# Reshaping a minibinder against a MarR family regulator

The target was a MarR family transcriptional regulator from Pseudomonadota, and the binder was a helical miniprotein of 92 residues.

Target sequence: MDQDPLAFRLFNEIGIISQLSAAIMTRVLPHGLSMAQFGVLNHFVRLGGERTPAKLANAFQVTRGAMTNTLTRLEAQGFVSLRADPDDGRGKIVQITDAGRQAREDALAVLMHEVAKLDGKVNWADIEEMLPKLEALRKILDEERFKAD

Starting binder: SNALDLPPGSPGSPRYQIDRRLVPIIRALVSSPNHSPEEYEAMLRELRRIRRDLRELLRILSPEVRATFKDLPRYVEEVMREVRERLRRARQ

Modelled complex:
């Protein structure tokens, strides 16, 4: 039996699915949004609150330069605002705007329209059962990256 | 300033203006599988205007800006086909 190890097969599938879903979203994202920009808006909508660029870069596992570039574009579009960090004289605090929330909702609507093309091909009951298990795995991976020596 | 060269997400840009008109139609289609024939006809009228304006924009935009629209013409055609199909069914 020449199957790859379970953990590798899982992470390989997640990676391929992520690439395929990104290709769909890149094709249809409105307002000139990139996947990186949409990801940041989605992060704020899902988690709320304010973030520094450094925390965002860490959350997305990108360089601070790459995140700063993404945030600068989002600010230019009016989708986020940046203000001086009162606790760090050179730092910034990032917050999503109402326009940014609307842009994320617009992107979700277009994504759902594309996903509807999969009706009859995907068993949505299976997806509903799978989602909590994926969420649990994400939480474990998030927690473990902060425990590294 | 030259609005044709604004970034695609900028409110004054040609891409933003098209998306502002297109996205509400997409929202309506997602919100319900069924609309009245009159609603579908209104959607098609606006989609034809969007398609016309998009074709004209793509003729006059710089190559750099035009490239940012790559899949949008195809997507508009797909939406129009969907609305025509729904209209046909709604008239039955």
């Amino acid at each position: 039996m020449d199957q790859d190890p379970l953990a590798f097969r899982l992470f390989n599938e997640i990676g391929i699915i992520s690439q395929l879903s990104a290709a769909i979203m890149t094709r249809v994202l409105p307002h000139g949004l990139s996947m990186a920009q949409f990801g940041v808006l989605n992060h704020f909508v899902r988690l709320g609150g304010e973030r520094t660029p450094a925390k965002l870069a860490n959350a997305f596992q990108v360089t601070r330069g790459a995140m700063t570039n993404t945030l600068t574009r989002l600010e230019a579009q009016g989708f986020v605002s940046l203000r001086a960090d009162p606790d760090d004289g050179r730092g910034k605090i990032v917050q999503i705007t109402d326009a940014g929330r609307q842009a994320r909702e617009d992107a979700l609507a277009v994504l759902m329209h594309e996903v509807a093309k999969l009706d009859g091909k995907v068993n949505w009951a299976d997806i509903e059962e799978m989602l909590p298990k994926l969420e649990a795995l994400r939480k474990i991976l998030d927690e473990e990256r902060f425990k590294a020596d | 300033s030259n609005a044709l060269d604004l970034p695609p997400g900028s409110p004054g840009s040609p891409r933003y203006q098209i998306d502002r008109r297109l996205v509400p139609i997409i929202r309506a289609l997602v919100s319900s599988p069924n609309h009245s024939p009159e609603e579908y006809e209104a959607m098609l009228r606006e989609l034809r205007r969007i398609r016309r304006d998009l074709r004209e924009l793509l003729r006059i935009l710089s190559p750099e800006v035009r490239a940012t629209f790559k899949d949008l013409p195809r997507y508009v055609e797909e939406v129009m086909r969907e609305v025509r199909e729904r209209l046909r069914r709604a008239r039955q």

The site combined a target loop, L29 to G32, with a helical face carrying D106, V110, H113 and K117. The binder met it through helices 1 and 3 and its N-terminal loop. All structures and binding outcomes here are model predictions, not measurements.

Each step made replacements in the incumbent, the best binder up to that point.

## Step 1: D19V/I26Y

Carrying D19V/I26Y, the binder was predicted to bind far worse than the starting design. No reliable complex emerged. In binder helix 1, D19 had rested against target P30 and hydrogen-bonded to the backbone of H31, while I26 lay against target H113. Valine cannot make that side-chain bond and tyrosine may have been too bulky, but either could be responsible.

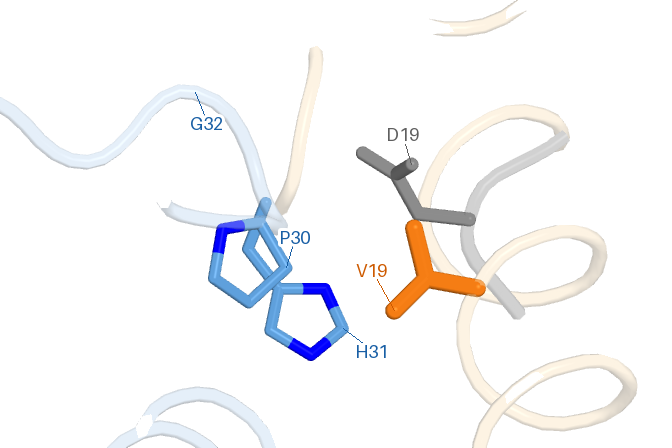
D19V near target P30, H31 and G32, with the old side chain gray, the new one orange and target residues blue. Dashes in these pictures mark polar contacts in a single prediction; the discussion ignores those that don't recur across predictions.

## Step 2: R27Q/E82K

The model suggested that R27Q/E82K would render the binder far less potent than the incumbent. Its placement became uncertain. Binder R27 had formed a salt bridge with target D106, and binder E82, in helix 3, a hydrogen bond with target H113. Removing one charge and reversing the other plausibly disrupted both.

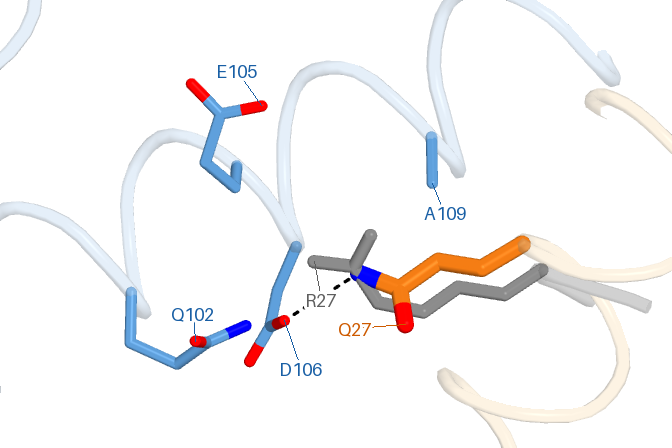
R27Q near target Q102, E105, D106 and A109.

## Step 3: S10A/Y16E/R27L/V30I

With S10A/Y16E/R27L/V30I, predicted binding was far weaker. No dependable pose was found. Binder S10 had only grazed target Q77, but Y16 had met target H31, and V30 target M112 and H113. Leucine at binder position 27 also ruled out the salt bridge. The individual effects could not be separated.

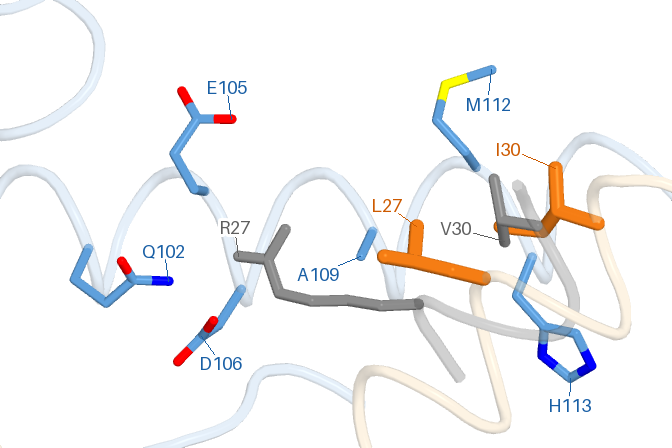
R27L and V30I near target D106, A109, M112 and H113.

## Step 4: V23I

Computationally, the V23I binder bound comparably to the incumbent, which stayed in place. Isoleucine, in helix 1, leaned on target D106 as valine had, suggesting room for the extra carbon. Elsewhere, binder P8 gained a backbone hydrogen bond with target Q77, while binder Y16 left target H31.

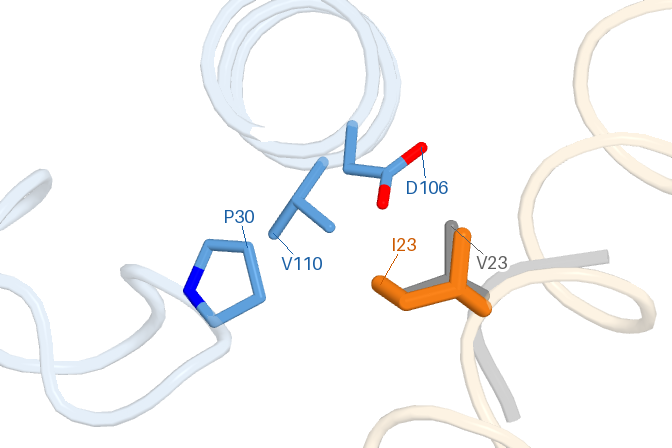
V23I near target P30, D106 and V110.

## Step 5: R15F/V23I/Y75R/E82D

Applied together, R15F/V23I/Y75R/E82D were predicted to benefit binding, and this variant became the incumbent. Binder Y75 had touched target V28, V110 and H113, hydrogen-bonding to the last. Arginine kept the V110 contact and bonded to the backbone of target R27, as suits a long, flexible hydrogen-bond donor.

Binder I23 now reached target P30 as well, and D82 preserved the bond to target H113. Binder F15 had no steady contact, giving up arginine's bond to the target L29 backbone. No single replacement could be credited, and V23I alone had been neutral.

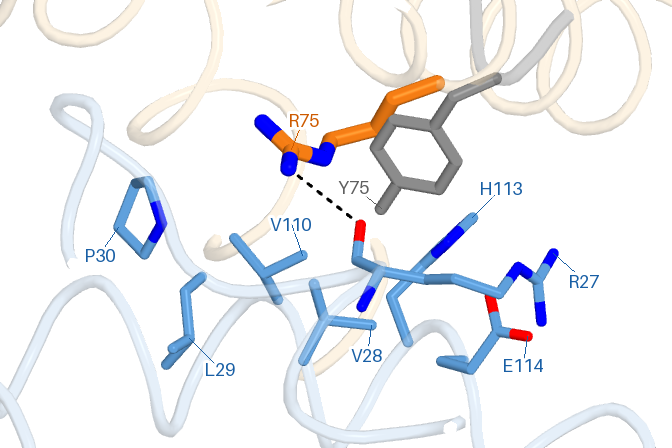
Y75R near target R27, V28, P30, V110 and H113.

## Step 6: Y16T/I23W

Carrying Y16T/I23W, the binder was expected to bind far worse than the incumbent. The model could not place it reliably. Threonine removed the ring that had lain against target H31, and tryptophan may have overfilled the space by target P30 and D106, where valine and isoleucine both fitted.

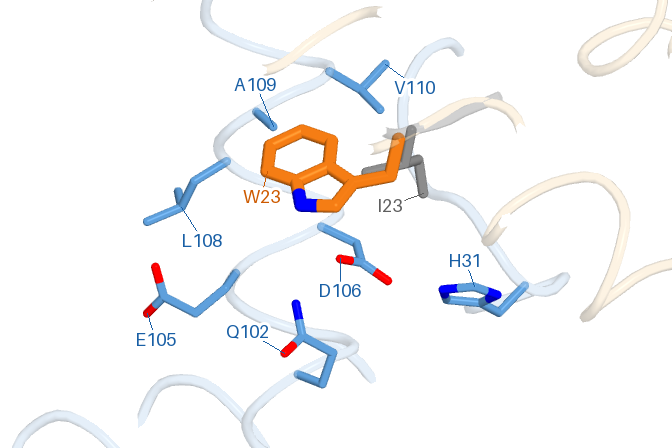
I23W, laid onto the incumbent's pose, near target H31, D106 and V110.

## Step 7: P63A

P63A made the binder more potent in the prediction and was carried forward. Neither residue at this helix 3 position held a steady target contact, though binder I23 gained one with target V110. A subtle adjustment of the helix is possible, but direct contacts at position 63 offered no explanation.

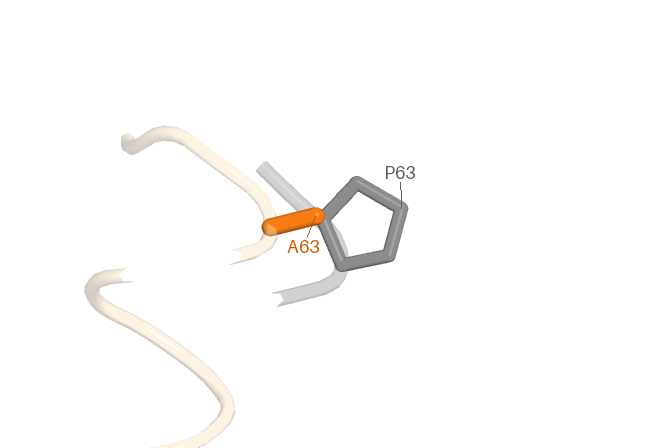
P63A, with no target residue close enough to show.

## Step 8: P37V/F69M

For P37V/F69M, the prediction was weaker binding, so the incumbent stood. Binder F69, in helix 3, had covered target H31 and G32, whereas methionine found no steady contact. Binder I23 also lost target V110. Position 37, in helix 2, stayed off the interface. Lost packing may explain the decline in this particular combination.

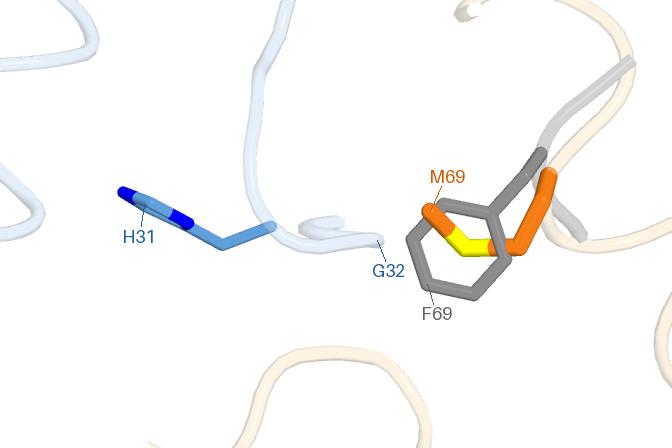
F69M near target H31 and G32.

## Step 9: F69M/D71N/M80Y

Computationally, F69M/D71N/M80Y compared favorably with the incumbent and replaced it. Binder D71 had merely brushed target T26 and R27, but asparagine hydrogen-bonded to the backbones of target T26, R27 and L29. Its amide can donate to backbone carbonyls, which aspartate normally cannot, making it a plausible but unisolated source of the gain.

This time binder M69 touched target H31, while Y80, like M80, had no steady contact. Binder R20 gained target H31 and D106, and R75 gained target P30. Binder I23 lost target V110, and binder R27 lost its salt bridge, which was apparently dispensable here.

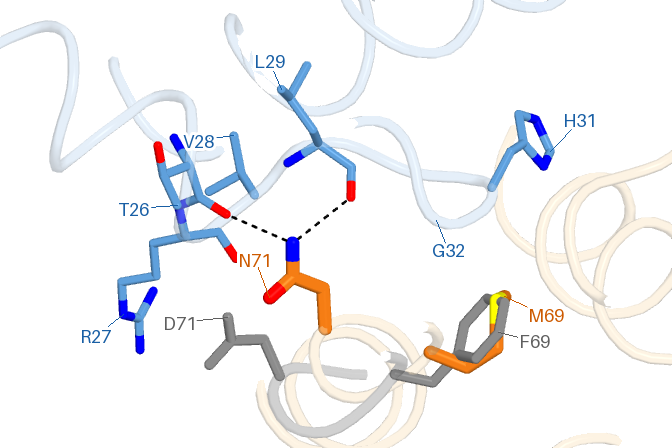
D71N and F69M near target T26, R27, L29, H31 and G32.

## Step 10: P11L/N71W

Applied to this incumbent, P11L/N71W was predicted to be highly detrimental. Tryptophan abandoned asparagine's backbone bonds and lay against target H31 and G32, while binder M69 lost target H31. In the N-terminal loop, P11 had rested on target F79; leucine instead touched target A99 and formed a backbone bond with Q77. Binder P7 lost target A76, and R20 lost target D106. The new contacts apparently did not compensate.

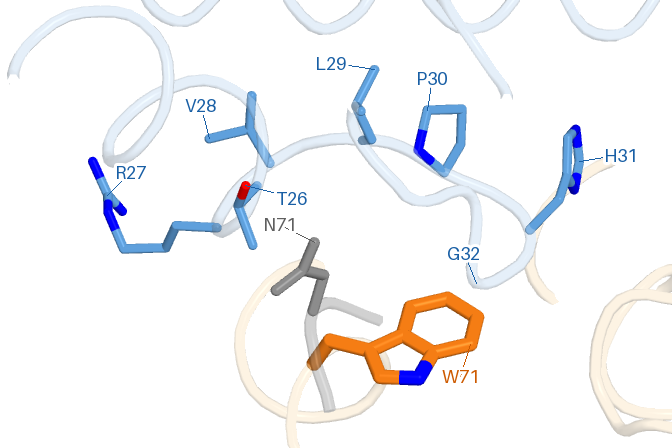
N71W near target T26, R27, L29, H31 and G32.

## Step 11: G9A/L29A/V30I

Carrying G9A/L29A/V30I, the binder was modelled as binding far worse than the incumbent. No convincing complex formed. Binder L29 and V30 had both met target H113, with V30 also on M112. Shrinking one and enlarging the other may have spoiled the fit, or alanine may have strained the loop at binder G9, which had only skimmed the target.

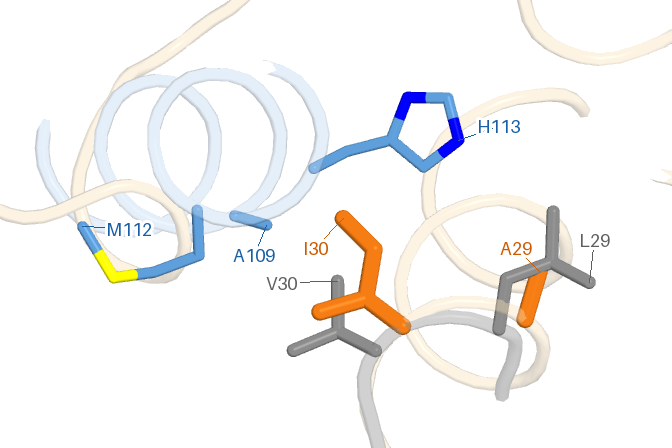
V30I and L29A, laid onto the incumbent's pose, near target A109, M112 and H113.

## Step 12: S31E

S31E left the binder less potent in the model and was dropped. Neither side chain at this helix 1 position touched the target steadily, so the contacts did not explain the loss.

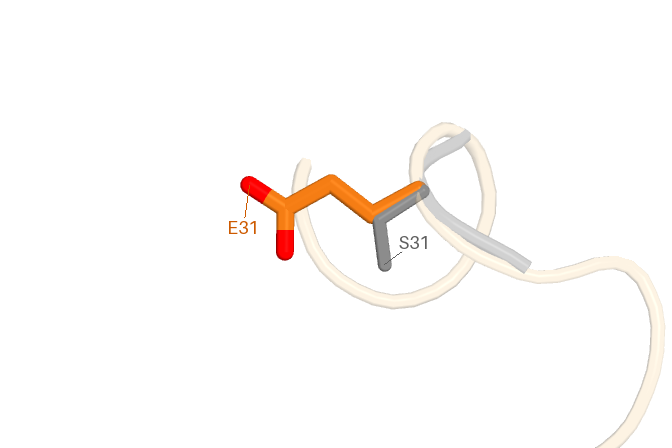
S31E, with no target residue close enough to show.

## Step 13: P11M/I23V

The P11M/I23V variant was expected to bind far worse than the incumbent. Binder V23 still touched target D106, although R20 lost it. Methionine repeated leucine's behavior at binder position 11, exchanging target F79 for A99 and a backbone bond with Q77. That recurrence suggests proline helped position the loop, though it was never replaced alone.

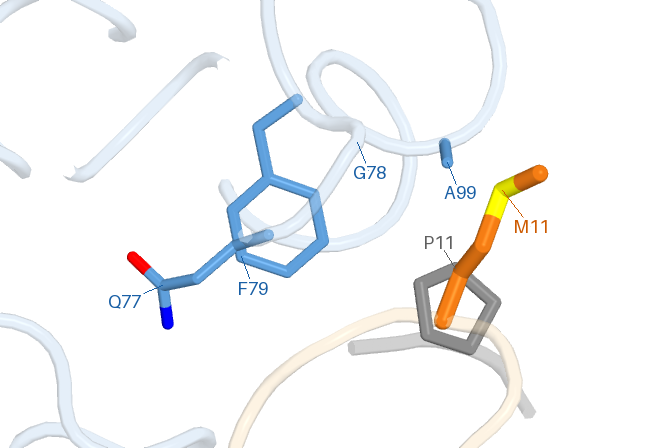
P11M near target Q77, F79 and A99.

## Step 14: L58E/L61A

Computationally, the L58E/L61A binder bound favorably compared with the incumbent and took its place. These positions, in helix 2 and the following loop, had no steady target contact before or after. Any benefit was presumably indirect.

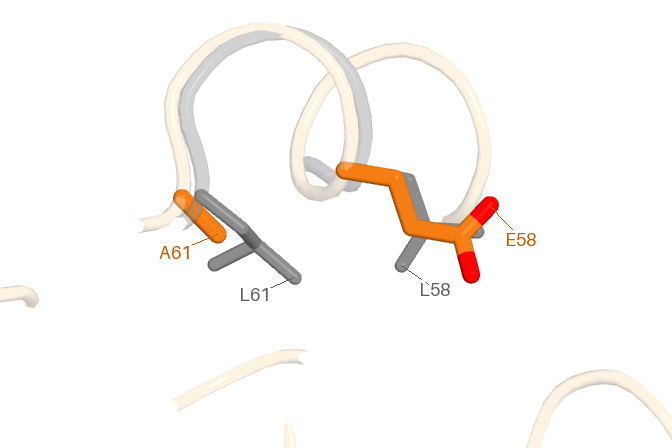
L58E and L61A, with no target residue close enough to show.

## Step 15: P37V/R81E/R84E

Applied together, P37V/R81E/R84E were predicted to be roughly neutral, and the incumbent remained. None of these binder positions engaged the target steadily in either form, which may be why the charge reversals in helix 3 were tolerated.

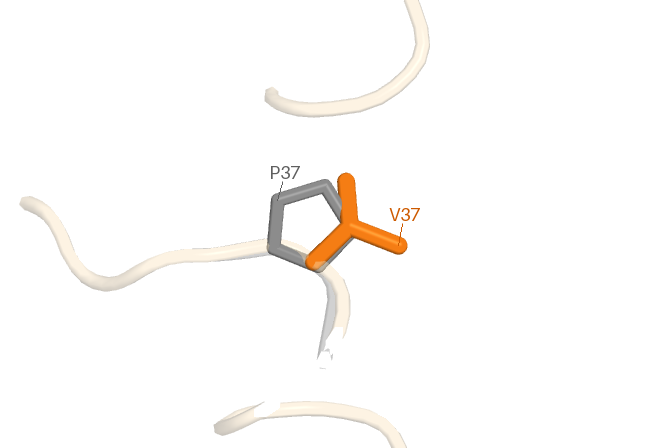
P37V, with no target residue close enough to show.

## The final design and what the target wants

The best design came from step 14 and carried R15F/V23I/L58E/L61A/P63A/F69M/D71N/Y75R/M80Y/E82D. Its predicted binding was far better than the starting binder's, with a confidently modelled interface.

Final binder: SNALDLPPGSPGSPFYQIDRRLIPIIRALVSSPNHSPEEYEAMLRELRRIRRDLRELERIASAEVRATMKNLPRRVEEVYRDVRERLRRARQ

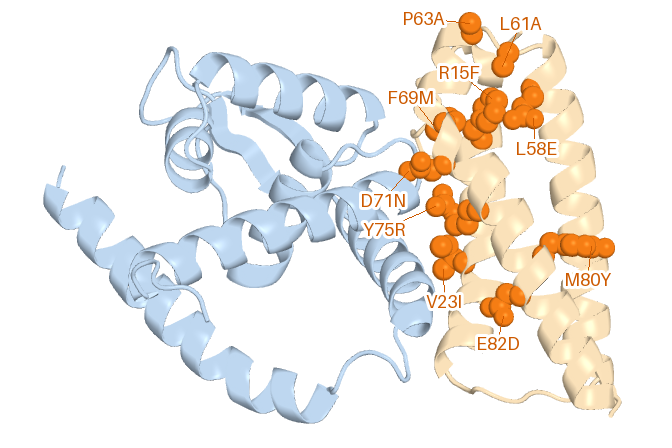
The final complex, with the target pale blue, the binder pale orange and side chains that differ from the start as orange spheres.

The predictions favored hydrogen bonding to the target backbone from T26 to H31, supplied by binder D19, the amide of N71, and arginines R74 and R75. Binder Y16 and M69 added packing against target H31, and P11 rested on target F79.

Along the target helix, they favored modest aliphatic side chains: binder I23 against target D106, and I26, L29 and V30 around target H113. Polar partners completed the interface, with binder R20 forming a salt bridge to target D106, E78 another to target K117, and D82 a hydrogen bond to target H113.

The predictions argued against glutamate at binder position 31 and, less certainly because these changes came in combinations, against large aromatics at 23, 26 or 71 and replacing P11, Y16, D19, R27 or V30.